# Side-chain replacements in a minibinder against a PadR family regulator

The binder covers a surface of the Actinoplanes PadR family transcriptional regulator where helices bearing tyrosines and charged residues adjoin a proline-containing loop between strands. The binder is a 91-residue helical protein that meets this surface mainly through helix 4.

Target sequence: MDTTQLLKGVLDLACLAALRDEDGYGYDILRRLRTAGLTEVGDASVYGTLRRLFNAGLLTTYVVPSDEGPHRKYYALNPAGRAELQRSGKVWHGFASTMDDLLRERETA

Starting binder: GSKEELIELLEKLLDSKEQTEEQLLELIKVFKKYIKEDGKNPEKEEKFFKELKKILNYYRKYKDKSEKAQEYVLDYYKYFAVDVLDYLENQ

Co-folded model of the target and the binder:
């Protein structure tokens, strides 16, 4: 099992988290995830996830014009997206705590 | 068929770190073949095809410009590609 397989289960949460403090276009999100240590995340996965989250009503979008290149499509968390980030974050913390316990060598009574 | 060929090429270019004119021209050729042979919704598919030609024009305009301008063209393509893939998968 590698990082790519683990990411399949949590990429929605990761993308929501990457938008928590700042809006961004697709490459912003890719860079934030990779800088956080998810260096094997693929472009297709991130762009597809952003589309899925938008279609689920968790993101809004707006166009940012540029003098040097086509317009960029920016993503932002809306209130529903922020609520989902909080909810899914709690689910992740519970799961991660359970896995940490299972992976830790423990003495039995 | 031409639908599967289009899906395969869209995915290949979506995962690529860079674009070439030859790749975009091939994608245009395959998309045109799909519309002719396997198309399901002519109005929507023509809209996508016009968008793809727009991406080629952006590539030609910005390929010799700043790295940021080139990144914006690639970003535009990747958004387009996932839209088309979603459409093709949900036919």
């Amino acid at each position: 099992m590698d990082t790519t397989q683990l990411l399949k289960g949590v990429l929605d949460l990761a993308c929501l988290a990457a938008l928590r403090d700042e809006d961004g276009y697709g490459y912003d999100i890719l860079r934030r995830l990779r800088t956080a240590g998810l260096t094997e995340v693929g472009d297709a996965s991130v762009y597809g996830t952003l589309r899925r989250l938008f279609n689920a009503g968790l993101l809004t979008t707006y166009v940012v014009p540029s003098d040097e290149g086509p317009h960029r499509k920016y993503y932002a968390l809306n209130p529903a997206g922020r609520a989902e980030l909080q909810r899914s974050g709690k689910v992740w913390h519970g799961f991660a705590s359970t896995m940490d316990d299972l992976l830790r060598e423990r003495e039995t009574a | 068929g031409s639908k599967e060929e289009l899906i395969e090429l869209l995915e290949k270019l979506l995962d690529s770190k860079e674009q070439t004119e030859e790749q975009l021209l091939e994608l245009i050729k395959v998309f045109k073949k799909y519309i002719k042979e396997d198309g399901k919704n002519p109005e929507k598919e023509e809209k996508f095809f016009k968008e793809l030609k727009k991406i080629l024009n952006y590539y030609r305009k910005y390929k010799d410009k700043s790295e940021k301008a080139q990144e914006y063209v690639l970003d535009y393509y990747k958004y387009f590609a996932v839209d088309v893939l979603d459409y093709l998968e949900n036919q």

All structures and binding effects here are computed predictions, not experimental measurements. Each step modifies the current lead, meaning the best design so far. Residues belong to the binder unless labelled as the target's.

## L14→N/Y58→N/Y62→Q/Y72→V

According to the structural model, these replacements greatly decrease binding. Originally, L14 touches target A44 and all three tyrosines meet target P70. The variant cannot be placed reliably, plausibly because so much aromatic surface disappears.

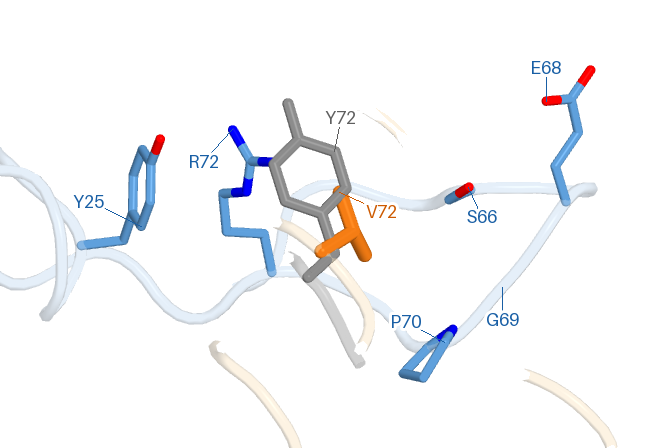
Y72→V near target Y25, P70 and R72, with the old side chain gray, the new one orange and target residues blue. Only one of the repeated predictions is pictured each time, with dashes for its possible hydrogen bonds; some don't hold up in repeat predictions, and the text doesn't count them.

## D15→A/Y58→V

Put simply, this pair is predicted to make the binder stick much less tightly. A15 loses a marginal contact with target A44. V58 still reaches target P70, but Y76 no longer does. These modest changes do not fully explain the loss.

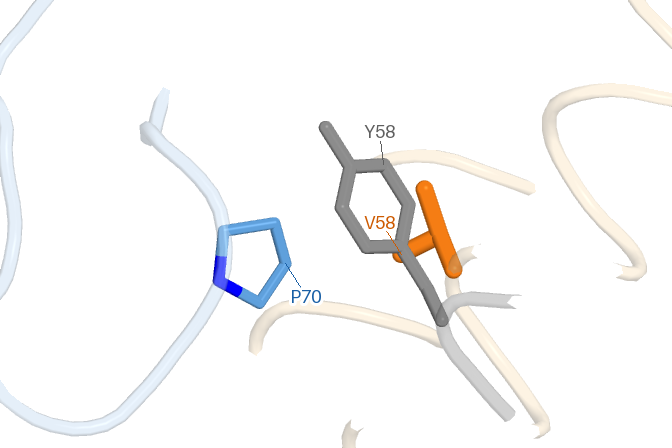
Y58→V beside target P70.

## R60→Y/Y79→N

It seems that this pair is favorable to predicted binding. On helix 4, N79 keeps the tyrosine's contact with target K73, adds target Y47 and hydrogen-bonds to target Y75. D75 and D86 gain hydrogen bonds to the target's K73 backbone and N55, respectively. Position 60 stays outside the interface, so a better polar fit at 79 is the likelier cause, though it is not tested alone. Both replacements carry forward.

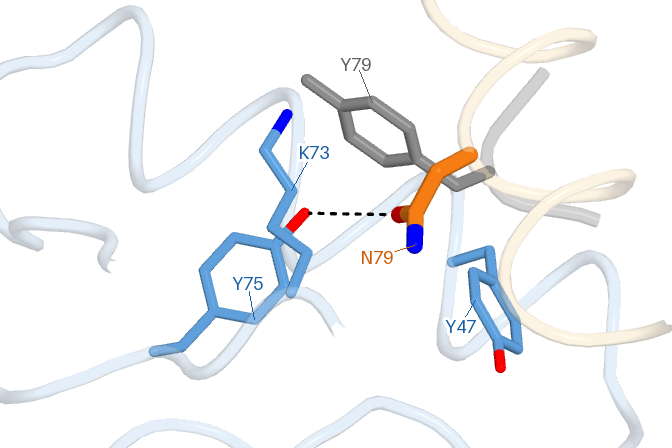
Y79→N among target Y47, K73 and Y75.

## E26→K/E43→K

In the model, these charge reversals leave binding essentially unaffected. Neither position engages the target before or after, and D75 loses its bond to the target K73 backbone without evident cost. The pair is not retained.

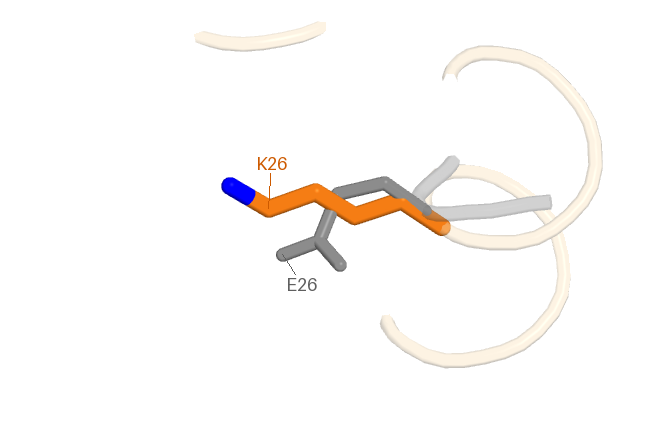
E26→K, with no target residue close enough to draw.

## K68→R/A69→L/V82→T/D86→K

This set is expected to loosen the binder's hold. Although L69 rests against target E68, T82 loses the valine's contact with target Y47. K86 forfeits a salt bridge to target R51 and a hydrogen bond to target N55, and its positive charge probably suits that arginine poorly.

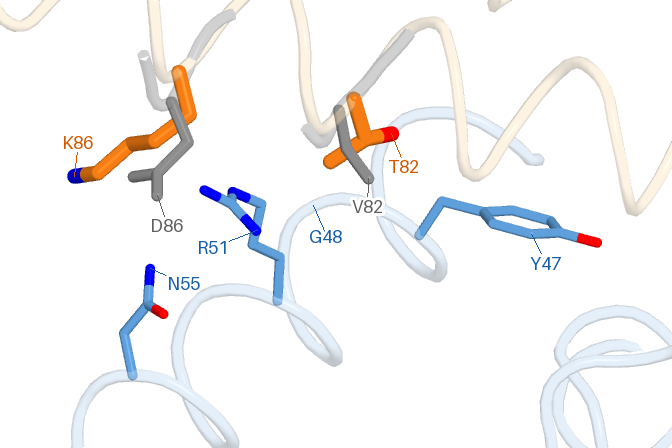
V82→T/D86→K near target Y47, R51 and N55.

## E4→K/N41→D/K68→P/A69→S

Placed in the current lead, these replacements appear favorable to modelled binding. Positions 68 and 69 previously only graze the target loop. Now P68 lies against target E68, and S69 hydrogen-bonds to that residue's backbone. Proline may also steady the start of helix 4. Elsewhere, D15 gains a bond to the target A44 backbone, while positions 4 and 41 make no lasting contact. All four replacements carry forward.

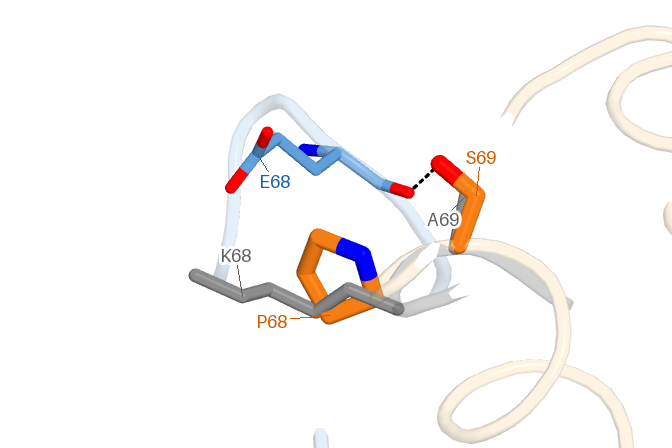
K68→P/A69→S beside target E68.

## E71→D/Y72→L

According to the model, this pair decreases binding. D71 keeps the negative charge but loses the salt bridge to target R31 and the hydrogen bond to target Y25, suggesting that reach matters. L72 still touches target R72 but lacks the tyrosine's ability to hydrogen-bond to it.

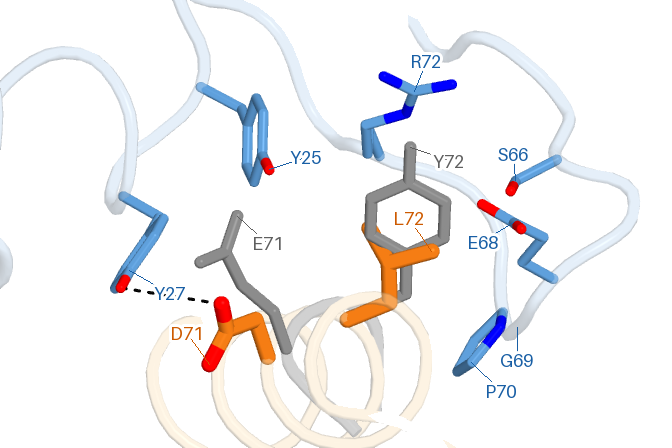
E71→D/Y72→L near target Y25, Y27 and R72.

## L14→M/Y62→V/E71→L/Y76→W

This combination is predicted to make the binder stick far less tightly, and no dependable complex emerges. Leucine cannot reproduce the salt bridge from E71 to target R31, and resizing Y62 and Y76 may spoil their fit around target P70.

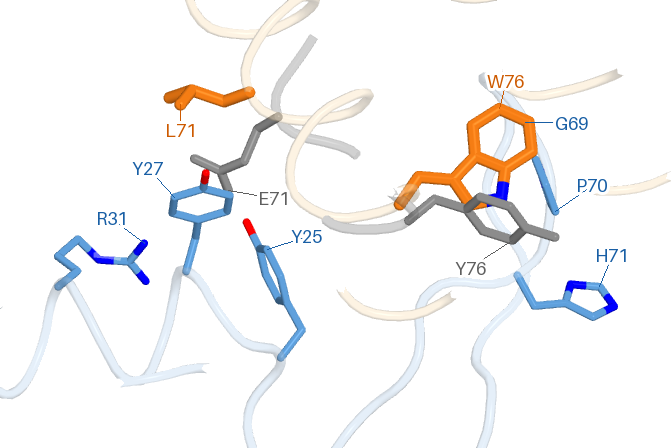
E71→L/Y76→W near target Y25, R31 and P70.

## Y62→D/Y72→W/D75→Y/K78→E

These replacements seem highly unfavorable to computed binding, leaving the binder's position uncertain. In the current lead, D75 hydrogen-bonds to target Y47, K78 pairs with target D43, and Y62 touches target E68. The new acids could repel these acidic partners, while the larger rings could crowd the interface.

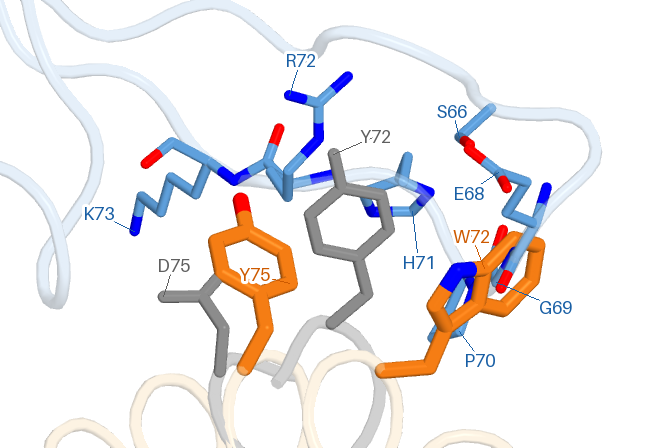
D75→Y/Y72→W overlaid on the current lead's pose, near target P70, R72 and K73.

## L14→F/Y58→G

The model indicates that this pair decreases binding. F14 extends the leucine's contact with target A44 to target D43 and Y47, but D15 loses its hydrogen bond. G58 gives up target P70 and may destabilize helix 3, since glycine is a poor helix former.

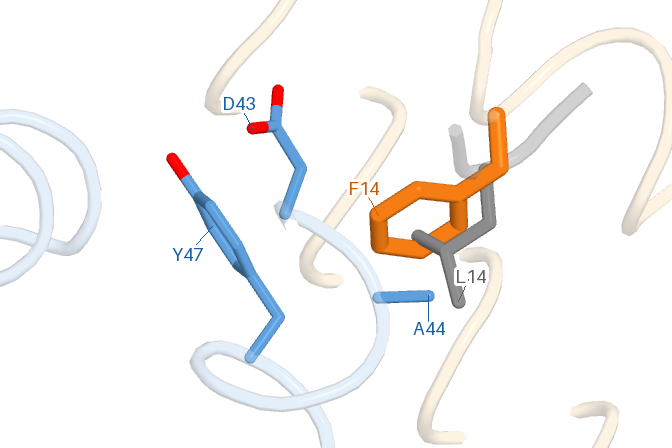
L14→F beside target D43, A44 and Y47.

## Y72→H/N79→H

Put simply, the two histidines weaken the predicted grip. Position 72 exchanges its hydrogen bond to target R72 for one to target S66. H79 touches target Y75 without the asparagine's hydrogen bond, suggesting that proximity is no substitute for polar geometry.

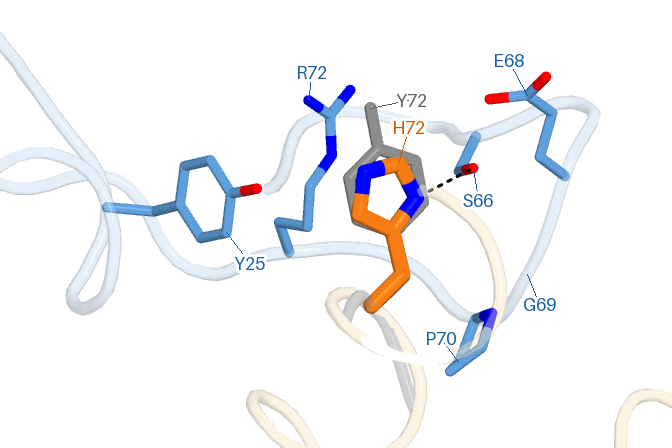
Y72→H near target Y25, S66 and R72.

## D15→E/S69→A

In the current lead, this pair appears unfavorable to predicted binding. Hydrogen bonds from D15 and S69 to the backbones of target A44 and E68 give way to simple packing, and Y72 loses its bond to target R72. Alanine lacks the serine hydroxyl, and glutamate may be too long for the aspartate's role.

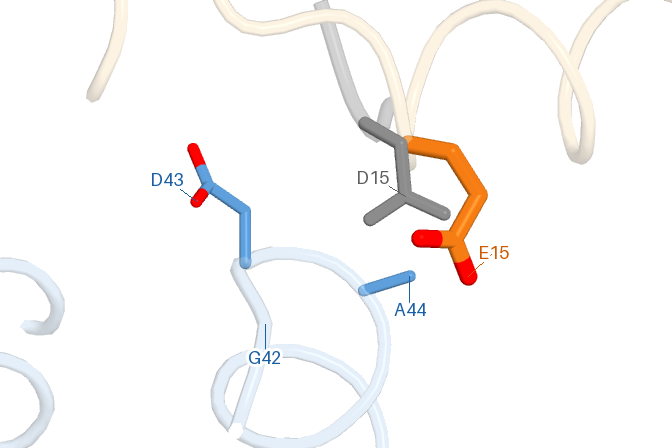
D15→E beside target G42, D43 and A44.

## Y58→W/Y62→M/E71→D/V82→R

According to the model, this set sharply decreases binding. W58 retains target P70, but M62 loses target G69 and P70. D71 keeps the salt bridge to target R31 this time, yet again loses target Y25. R82 leaves target Y47 and places a positive charge beside target R51, a likely mismatch.

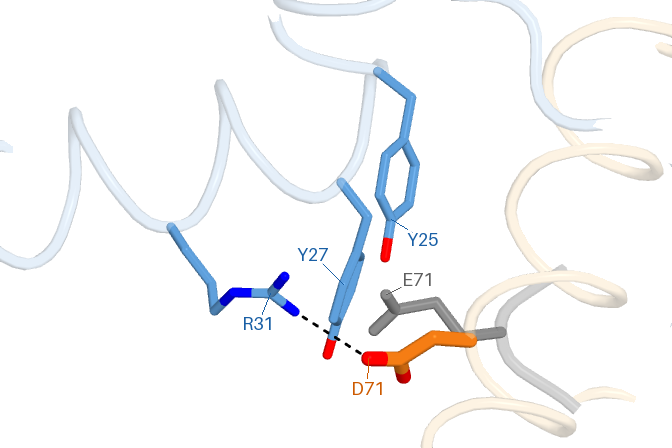
E71→D near target Y25, Y27 and R31.

## Y62→T/E71→F/V73→S/Y76→L

With these replacements, the binder is expected to stick much less tightly, and its placement is unresolved. Y62, V73 and Y76 all meet target P70 in the current lead, so smaller residues probably leave that ring poorly covered. Phenylalanine also removes the charge that pairs with target R31.

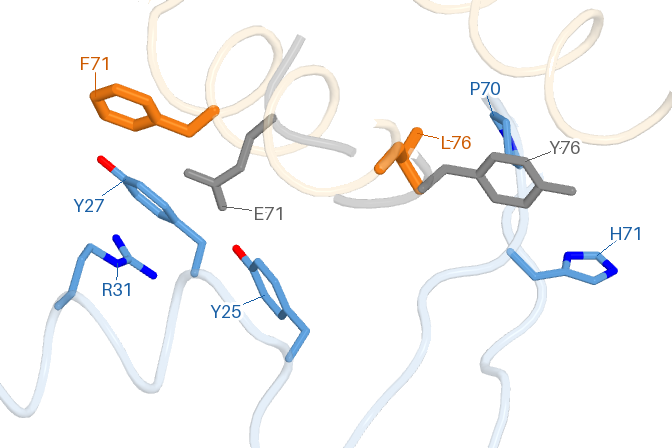
E71→F/Y76→L near target Y27, R31 and P70.

## E71→D/D75→N/N79→G/D83→S

This set seems strongly unfavorable to modelled binding and yields no trustworthy arrangement. The original side chains bond to target Y25, R31, Y47, R51 and Y75. Shortening or neutralizing them together probably dismantles the polar network along helix 4.

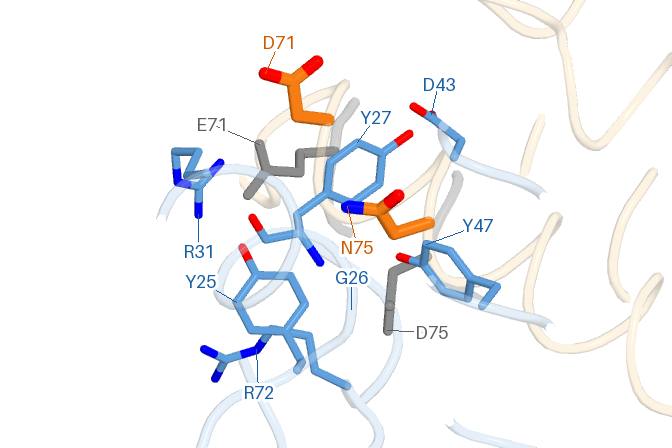
D75→N/E71→D overlaid on the current lead's pose, near target Y25, R31 and Y47.

## S16→H/Y62→H/Y76→M/K78→M

The model predicts that these replacements greatly decrease binding. Uncharged M78 lies against target A44 and Y47 but loses the lysine's salt bridge to target D43 and hydrogen bond to target Y27. H62 only brushes the loop that Y62 covers, and M76 keeps target P70 but not target H71. Position 16 has little contact either way.

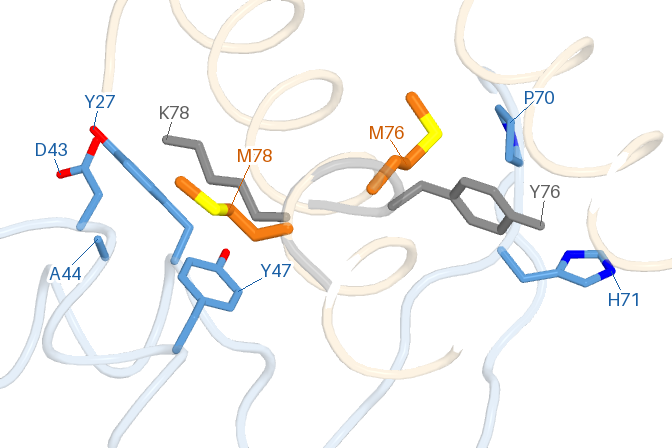
K78→M/Y76→M near target Y27, D43 and P70.

## I28→K/N57→E/L74→Y/V82→A

In short, this set loosens the predicted hold. Y74 adds a hydrogen bond to target D43, but K78 loses its bond to target Y27, and E71 approaches the like-charged target D28. A82 seems too small to fill the valine's place against target Y47 and R51. Positions 28 and 57 remain outside the interface.

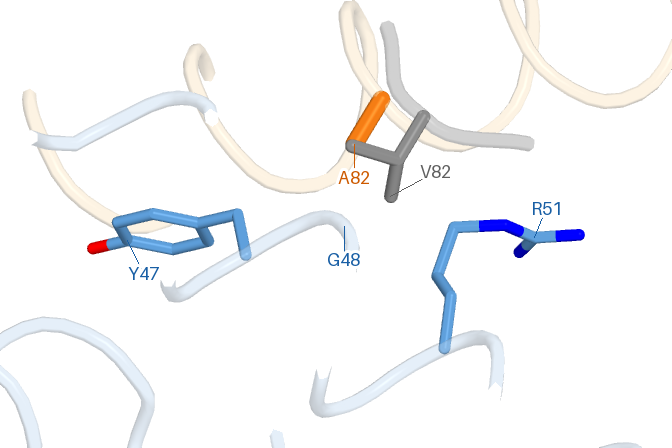
V82→A beside target Y47, G48 and R51.

## D15→K/Y72→Q/D75→I/D83→E

These replacements appear very unfavorable to computed binding, with no reliable complex to inspect. They alter residues that bond to target A44, R72, Y47 and R51, respectively. Isoleucine cannot supply the side-chain hydrogen bond of D75, but its share of the loss is unknown.

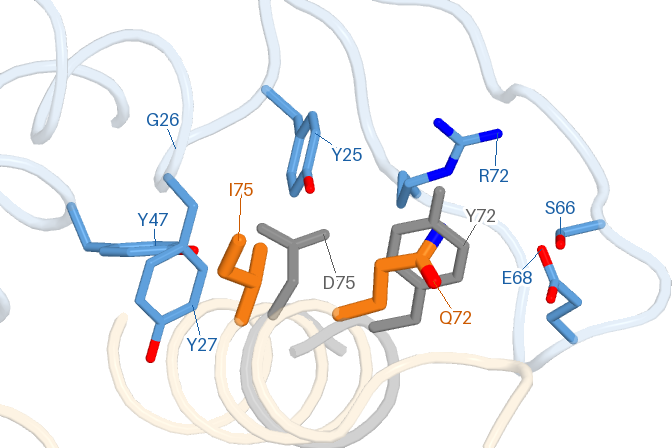
D75→I/Y72→Q overlaid on the current lead's pose, near target Y25, Y47 and R72.

## Y72→L/V73→A/N79→H/D83→N

According to the model, this combination greatly decreases binding. L72 and H79 lose the hydrogen bonds to target R72 and Y75, A73 scarcely reaches target P70, and neutral N83 gives up the salt bridge to target R51. These losses probably accumulate.

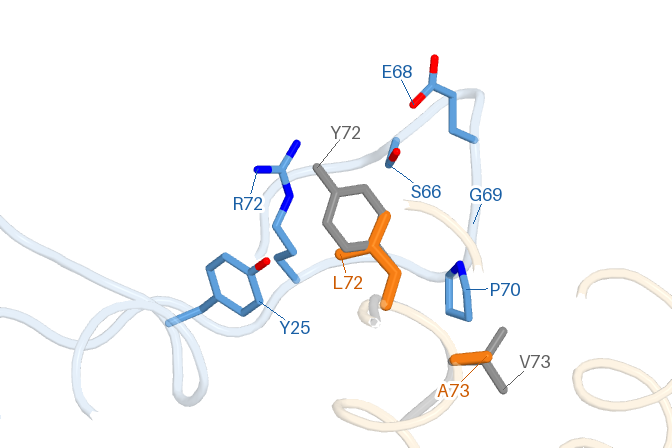
Y72→L/V73→A near target Y25, P70 and R72.

## E4→K/N41→D/R60→Y/K68→P/A69→S/Y79→N

The best design combines the replacements of steps 3 and 6. It is predicted to bind far better than the starting binder, and its interface is modelled with confidence.

Final binder: GSKKELIELLEKLLDSKEQTEEQLLELIKVFKKYIKEDGKDPEKEEKFFKELKKILNYYYKYKDKSEPSQEYVLDYYKNFAVDVLDYLENQ

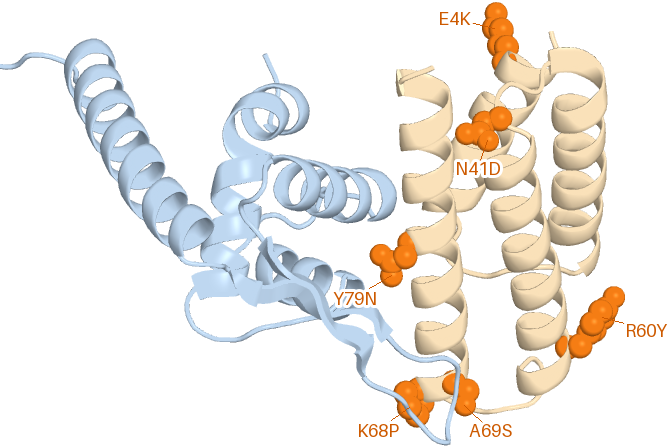
The whole final complex, with the target pale blue, the binder pale orange and side chains that differ from the start as orange spheres.

The predictions favor a helix 4 that matches the target's charges: E71 opposite target R31, K78 opposite target D43, and D83 and D86 opposite target R51. Between them, they favor short polar residues, D75 and N79, bonding to target Y47 and Y75, and medium-sized hydrophobic ones, L74 and V82, resting on target Y27 and Y47.

At the target loop, the preferred design surrounds target P70 with Y58, Y62, V73 and Y76, while Y72 both packs and hydrogen-bonds to target R72. P68 and S69 engage target E68, and on helix 1, L14 and D15 engage target A44.

Because every step combines replacements, these individual preferences are inferences. Overall, the predictions argue against stripping the tyrosines around the loop, shortening E71, neutralizing or reversing paired charges, and trading hydrogen bonds for packing alone.